# Antibody Fv swaps against a DUF2442 domain-containing protein

Target sequence: MTDIEYVDVVAVKALPDFHLWVRFSNGHEGVRDFRPLIAEGGPMAAQLRDAAVFNGVYVNDDVPAWPNGYEIDATNLHLKMMQEGLLIKTEAAE

Starting Fv, numbered sequentially along each chain: VH: DVQLQESGPGLVKPSQSLSLTCTVTGYSIISAFYWNWIRQFPGNKLEWMGYIKLRDRTSYNPSLKSRISITRDTSKNQFFLQLNSVTTEDTATYYCAITGDGEQYWGQGTLVTVSA VL: DIVLTQSPTIMSVSPGEKVTLTCSASSSSKYSTLYWYQQKPGSSPKVWIYSASNLASGVPARFSGSGSGTSYSLTISSMEAEDAASYFCLQKSGTRFTFGGGTKLELK

Modelled complex:
């Protein structure tokens, strides 16, 4: 039985070289390299290779979203970042 | 290949509830971004009704929000529309559609007539 | 409420003529994006243009899209018989989607 921790994204920030800082509702945060997604994703993900589009990232209904209409799921992103060892917890109490 | 098929009653009486099922083959409902219901009225006007996505999160057209419910059953790869308190103005062809990452898959549509 | 107005409602065009269809939104934000759909009689709508100007897979190069903010257009550089269809714009704004009223494009 796999227990998925359902989370929301509460903040994002575009960083150089198509990296994205992400903070989740459970207090985790980290930085992920999005170049693999841009290279191997579908046609909307590929548009993020334009730095102006990538740097326009924002939070839409608790998920990362970009001005071209591309969005990714917060819980799937959190799971990927957890599996890749990219997350830290910044809150002292929990 | 991804296929969507709408099913349900084609005739509904006023004041009753309209219930439709979308059955998806060739695609996992868990991996999709948006699972939508859209309807097309006589005269060809389209209306987005709402969607469901991961964590059963929904968004509904404000004009329908007191009457609409969208749910899913991932074990059967199905999602459902319920529209309560229908009137003849709800007569339309109802489509299900899966959208995300520049890809879109639509069902063929099913006509639902609301008539006494 | 967001309203998308498409002009004209019906257009008849001879083969080889340039076609321009318009879509005007009552409001827009930097987080809004626009789609165009083509629908032939008896078929479900198909996404034709996404993100205002990007052709969907399989769409002929004679199609193009342009615009931003509240004003958008779909252009066919040279009308062909297979282009006769209804065309709808759709605005995505946040979690809400709104269709335009459509333009029926007919071959003269």
């Amino acid at each position: 039985m796999t227990d998925i921790e359902y989370v929301d994204v509460v903040a994002v920030k575009a960083l150089p070289d198509f990296h994205l800082w992400v903070r989740f509702s459970n207090g985790h945060e980290g930085v992920r390299d999005f170049r693999p997604l841009i290279a191997e994703g579908g046609p909307m993900a590929a548009q993020l290779r334009d730095a102006a589009v990538f740097n326009g990232v924002y939070v839409n209904d608790d998920v990362p979203a970009w001005p071209n209409g591309y969005e990714i799921d917060a819980t799937n992103l959190h799971l990927k970042m957890m599996q890749e060892g990219l997350l830290i917890k910044t809150e002292a109490a929990e | 290949d991804v296929q969507l098929q709408e099913s349900g009653p084609g005739l509904v009486k006023p004041s009753q509830s309209l219930s439709l099922t979308c059955t998806v083959t060739g695609y996992s409902i868990i991996s999709a971004f948006y699972w939508n219901w859209i309807r097309q009225f006589p005269g060809n006007k389209l209306e987005w009704m709402g969607y469901i996505k991961l964590r059963d999160r929904t968004s509904y057209n404000p004009s329908l929000k007191s009457r609409i419910s969208i749910t899913r059953d991932t074990s059967k790869n199905q999602f459902f529309l319920q529209l309560n308190s229908v009137t003849t103005e709800d007569t339309a062809t109802y489509y299900c559609a899966i959208t995300g990452d520049g890809e879109q898959y639509w069902g063929q549509g099913t006509l639902v007539t609301v008539s006494a | 409420d967001i309203v998308l107005t498409q002009s004209p409602t019906i257009m008849s065009v001879s083969p080889g003529e340039k076609v321009t269809l318009t879509c005007s939104a009552s409001s827009s934000s930097k987080y809004s994006t626009l789609y165009w759909y083509q629908q032939k009689p008896g078929s479900s709508p198909k996404v034709w243009i996404y993100s205002a100007s990007n052709l969907a897979s399989g769409v002929p190069a004679r199609f193009s899209g342009s615009g931003s903010g509240t004003s958008y257009s779909l252009t066919i550089s040279s009308m062909e018989a297979e282009d006769a269809a209804s065309y709808f714009c759709l605005q995505k704004s946040g979690t809400r989607f709104t269709f335009g009223g459509g333009t029926k494009l007919e071959l003269k």

All structures and binding changes here are computed predictions, not experimental observations.

## VL Y31F + G94S + T95E

What follows from changing VL CDR-L1 and CDR-L3 together? The mutant is predicted to destabilize the complex, and its placement is uncertain. In the baseline, the best design so far, VL Tyr31 rests on target Tyr58, VL Gly94's backbone hydrogen-bonds to target Asn60, and VL Thr95 meets target Asp61, which might repel a glutamate.

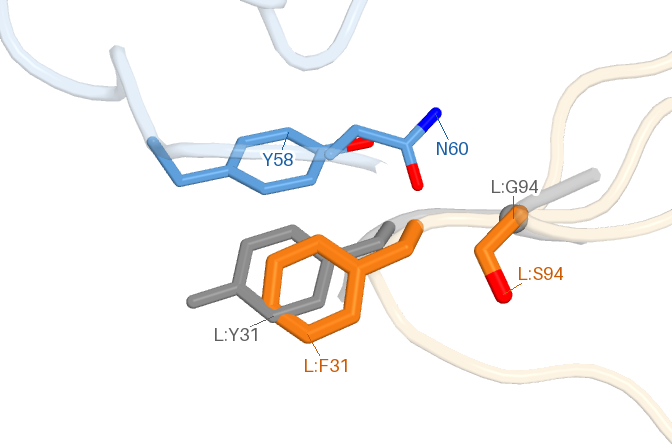
VL Y31F + G94S near target Tyr58 and Asn60, with old side chains gray, new ones orange and target residues blue. Each close-up shows one of several predicted models, with close polar atoms joined by dashes; the text goes by what most predictions agree on, which may be fewer bonds.

## VH R55E + VL T33V

How does a CDR-H2 charge reversal fare alongside a CDR-L1 valine? It is superior by the score and becomes the baseline. VH Glu55 keeps contact with target Tyr6 but trades bonds to Val7 and Asp8 for hydrogen bonds to Thr75. VH Arg57 takes over the target's Val7 backbone, perhaps compensating, while VL Val33 packs against target Asn68 as threonine did. Neither swap is isolated.

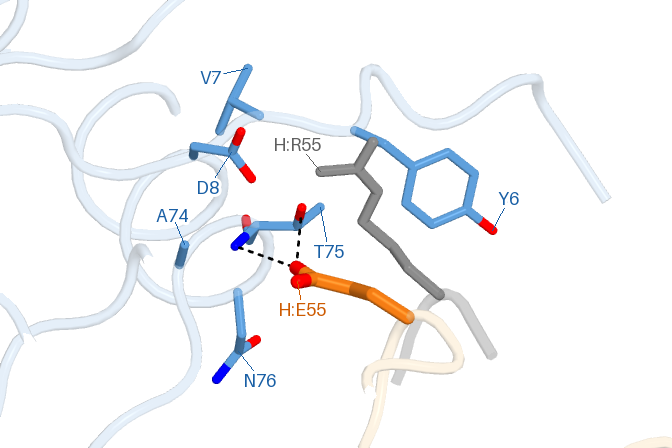
VH R55E near target Tyr6, Asp8 and Thr75.

## VH R57Y + VL Y35F + T95Y

Does the interface accept these aromatics? The mutant is far inferior by the score, with no reliable placement. Tyrosine cannot reproduce VH Arg57's salt bridges to target Asp8 and Asp62, a plausible cause, though the VL swaps near target Met44 and Asp61 may contribute.

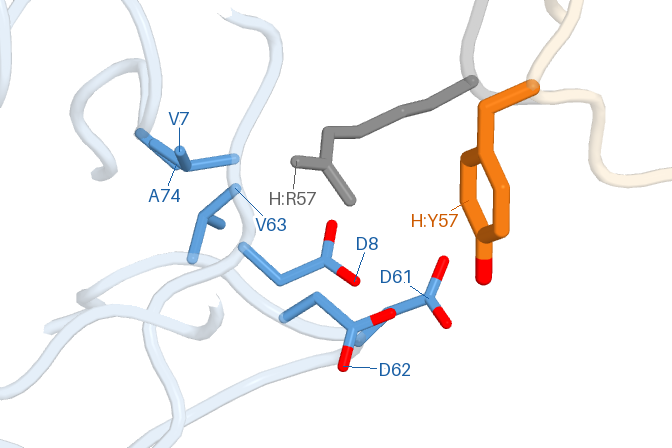
VH R57Y overlaid on the earlier pose, near target Asp8 and Asp62.

## VH A32F + R57K + D101N

What comes of a swap in each VH loop? Together they are predicted to stabilize the complex, and all are carried forward. VH Lys57 preserves the salt bridges to target Asp8 and Asp62. VH Asn101 gives up aspartate's backbone bonds around target Met44, stays against Tyr70 and hydrogen-bonds to Glu71's backbone; shedding negative charge may suit this acidic surface. VH Phe32 loses alanine's contact with target Ile72 and finds no consistent partner here.

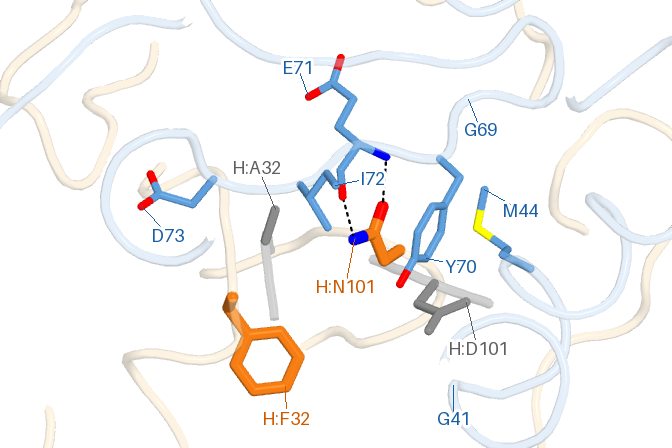
VH D101N + A32F near target Tyr70, Glu71 and Ile72.

## VH F33I + E55S + VL Y35R

What if two VH side chains shrink while VL gains an arginine? The mutant is inferior by the score. VH Ile33 keeps phenylalanine's contacts with target Glu71 through Asp73 and adds Val63, while VL Arg35 stays peripheral. VH Ser55 removes a negative charge near target Asp73 but loses the Tyr6 packing, a possible cost.

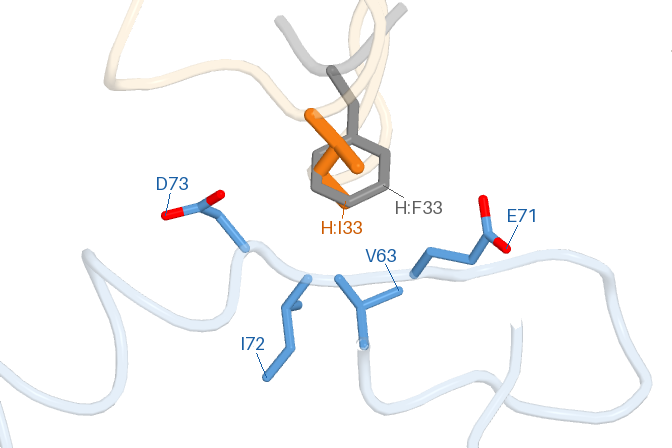
VH F33I near target Val63, Glu71, Ile72 and Asp73.

## VH Y34K + VL K92R

How do two swaps facing target Glu71 perform? They are predicted to destabilize the complex. Both new residues form salt bridges with it, but VH Tyr34's hydrogen bond and ring packing disappear, as do VH Asn101's contacts with target Tyr70 and Glu71. Since VL Lys92 already offered a countercharge, another may be worth less than the ring.

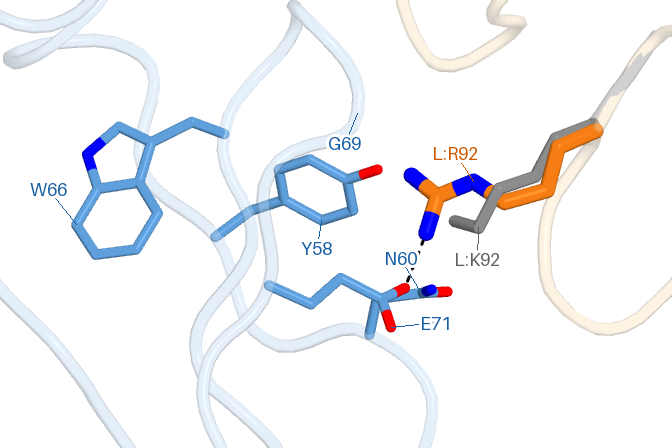
VL K92R near target Gly69 and Glu71.

## VH I30V + Y34S + VL G94T

What happens with smaller CDR-H1 residues and a larger one in CDR-L3? The score rates this mutant far inferior, and its binding mode is unresolved. VH Ile30 only grazed target Asn76, so likelier causes are losing VH Tyr34's reach to target Glu71 or crowding VL Gly94's site beside target Asn60.

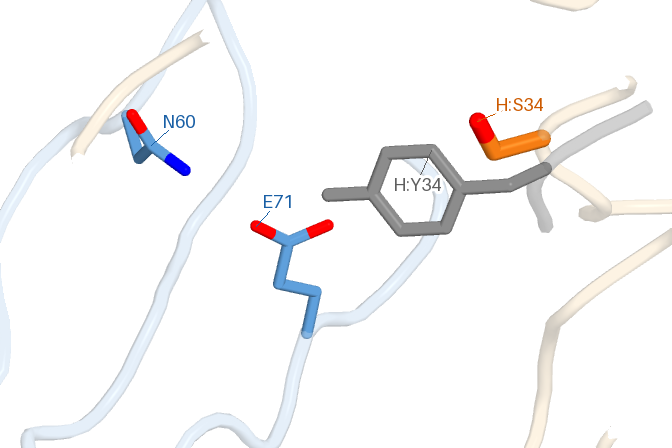
VH Y34S near target Asn60 and Glu71.

## VH Y34K + E55R

Where does extra positive charge on VH lead? It is predicted to destabilize the complex, although VH Arg55 pairs with target Asp8 and VH Lys34 with target Glu71. Once more, Tyr34's packing and Asn101's contacts vanish from VH, casting suspicion on Y34K.

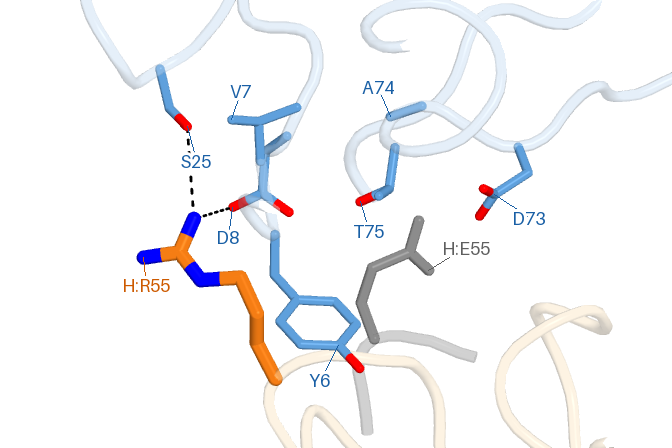
VH E55R near target Tyr6, Asp8 and Asp73.

## VH N101Y + VL V33T + Y50F

How does a CDR-H3 ring fare with two conservative VL swaps? The result is inferior by the score. VH Tyr101 adds packing on target Ile72 and moves the backbone hydrogen bond from Glu71 to Asp73. VL Thr33 keeps valine's contacts, and framework VL Phe50 touches target Pro43 as well as Met44. These contacts do not explain the decline.

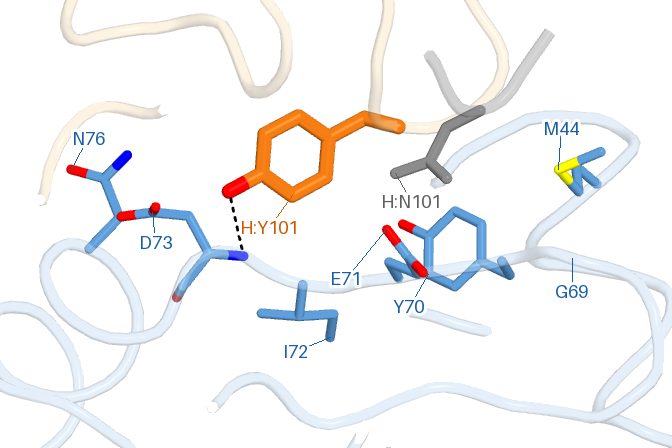
VH N101Y near target Tyr70, Ile72 and Asp73.

## VH E55R + VL K92R

What does an arginine on each chain do? Predicted stability is essentially unchanged, and the baseline stays. VH Arg55 bonds to target Asp8 and the Val7 backbone; VL Arg92 keeps the salt bridge to target Glu71 and adds a bond to Gly69's backbone. Each swap previously accompanied VH Y34K, which further suggests that losing the tyrosine was the problem.

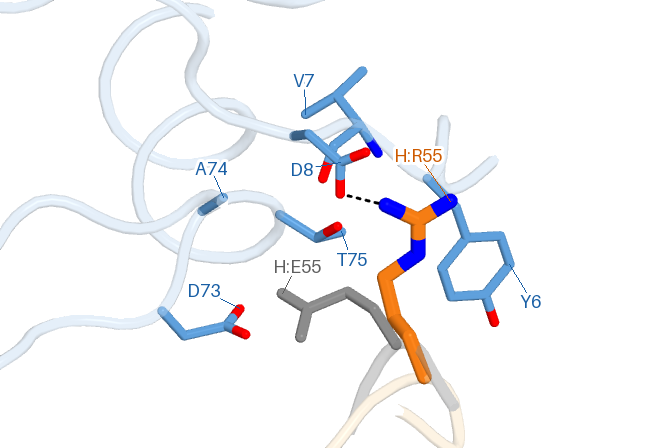
VH E55R near target Tyr6, Val7 and Asp8.

## VH L54Q + N101V

Can CDR-H2 gain an amide while CDR-H3 loses one? This is predicted to destabilize the complex greatly. VH Gln54 hydrogen-bonds to target Asp73, which leucine only brushed, but VH Val101 makes no lasting contact. Losing asparagine's hold on target Tyr70 and Glu71 probably outweighs the new bond.

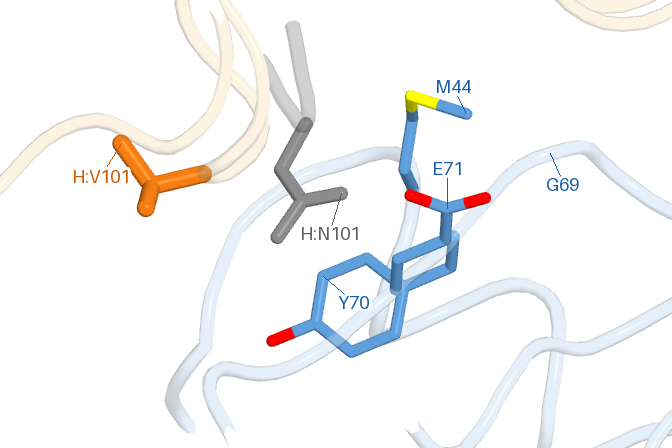
VH N101V near target Tyr70 and Glu71.

## VH N101M + G102F + VL Y35T

How does a more hydrophobic CDR-H3 fare with a smaller VL residue? It is far inferior by the score and cannot be placed reliably. Methionine lacks VH Asn101's hydrogen-bonding amide, and replacing VH Gly102 may crowd target Met44 or distort the loop. VL Tyr35 had only marginal contacts to lose.

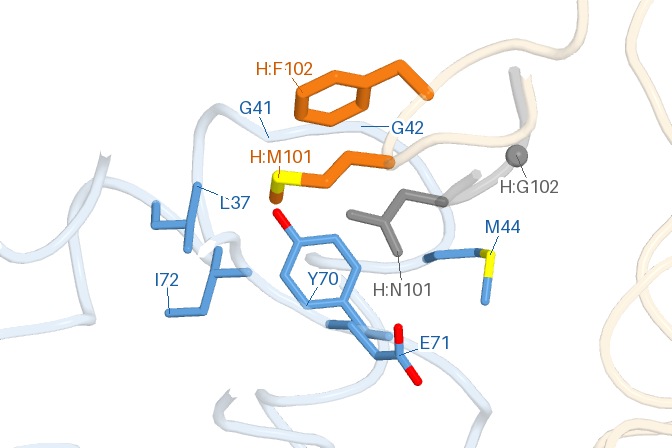
VH N101M + G102F overlaid on the earlier pose, near target Met44, Tyr70 and Glu71.

## VH L54D + VL Y31H + G94L

What is the effect of a CDR-H2 acid with two VL loop swaps? The mutant is predicted to destabilize the complex. VL His31 still packs against target Tyr58, but VL Leu94 loses glycine's backbone bond to target Asn60. VH Asp54 sits near the like-charged target Asp73. Either change could contribute.

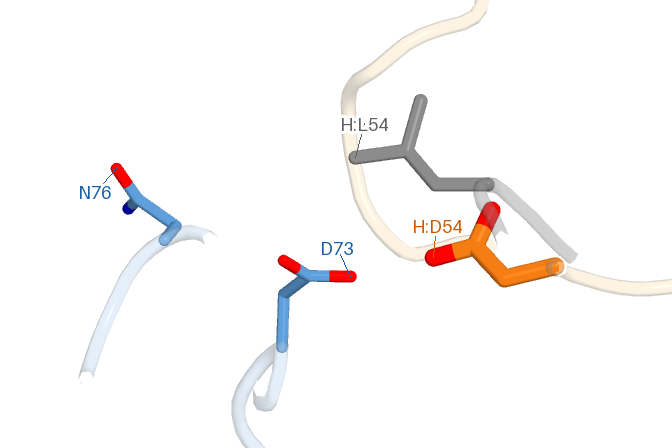
VH L54D near target Asp73 and Asn76.

## VH N101L + VL Y31W

Is there room for leucine in CDR-H3 and tryptophan in CDR-L1? The pair is predicted to destabilize the complex severely, leaving the pose uncertain. Leucine resembles VH Asn101 in size, but its side chain cannot hydrogen-bond to target Glu71's backbone. VL Trp31 may also fit against target Tyr58 less well than tyrosine.

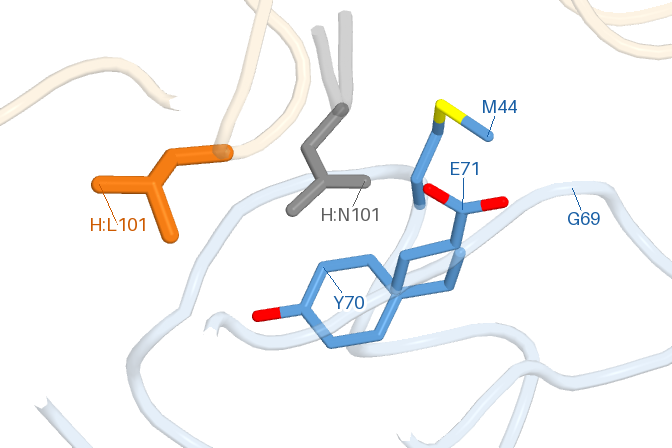
VH N101L overlaid on the earlier pose, near target Tyr70 and Glu71.

## VH I30T + L54D + E55R

What if CDR-H2's negative charge moves over by one position, alongside a CDR-H1 threonine? This mutant is superior by the score and becomes the baseline. VH Arg55 keeps the packing on target Tyr6 and regains the Asp8 salt bridge. VH Asp54 lies near target Asp73, as VH Glu55 did, and VH Thr30 loses isoleucine's faint contact with target Asn76. Because E55R gave no net gain in other company, the contacts do not single out a cause.

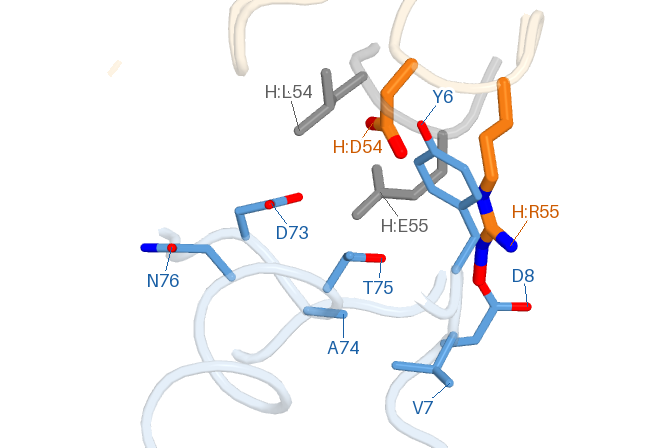
VH E55R + L54D near target Tyr6, Asp8 and Asp73.

## What the predictions favor

That mutant is the best overall, far superior to the start by the score, with a moderately confident modelled interface. It carries VH I30T + A32F + L54D + R57K + D101N and VL T33V.

Final sequence: VH: DVQLQESGPGLVKPSQSLSLTCTVTGYSITSFFYWNWIRQFPGNKLEWMGYIKDRDKTSYNPSLKSRISITRDTSKNQFFLQLNSVTTEDTATYYCAITGNGEQYWGQGTLVTVSA VL: DIVLTQSPTIMSVSPGEKVTLTCSASSSSKYSVLYWYQQKPGSSPKVWIYSASNLASGVPARFSGSGSGTSYSLTISSMEAEDAASYFCLQKSGTRFTFGGGTKLELK

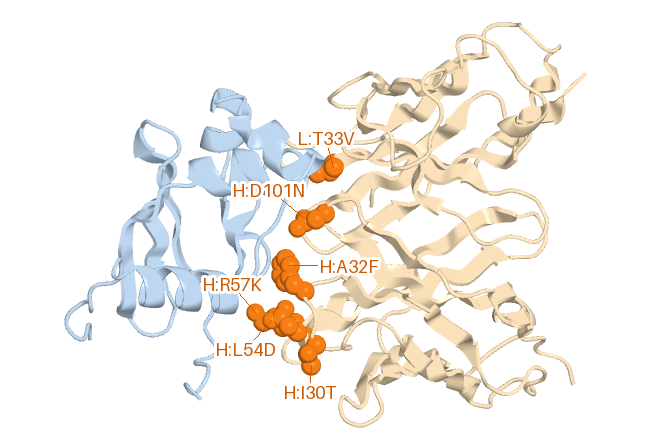
The final complex, with the target pale blue, the binder pale orange and side chains that differ from the start as orange spheres.

No swap was tested alone, so these preferences are inferences. Around the target's Tyr70 to Asp73 stretch, the predictions favor VH Tyr34 and VL Lys92 on Glu71, with a small polar residue, VH Asn101, bonding to its backbone. VH Phe32 also packs along this stretch in the final model.

The target's acidic Asp8, Asp61 and Asp62 suit positive side chains at VH 53 and 57; VH 55 accepts arginine or glutamate, both packing on target Tyr6. On VL, Tyr31 covers target Tyr58, Val33 covers Asn68, Tyr50 covers Met44, and Gly94 bonds to Asn60.

The predictions disfavor replacing VH Tyr34, removing the charge at VH 57, putting hydrophobic or aromatic residues at VH 101, and enlarging VL Gly94. Extra salt bridges or packing do not by themselves ensure better predicted binding.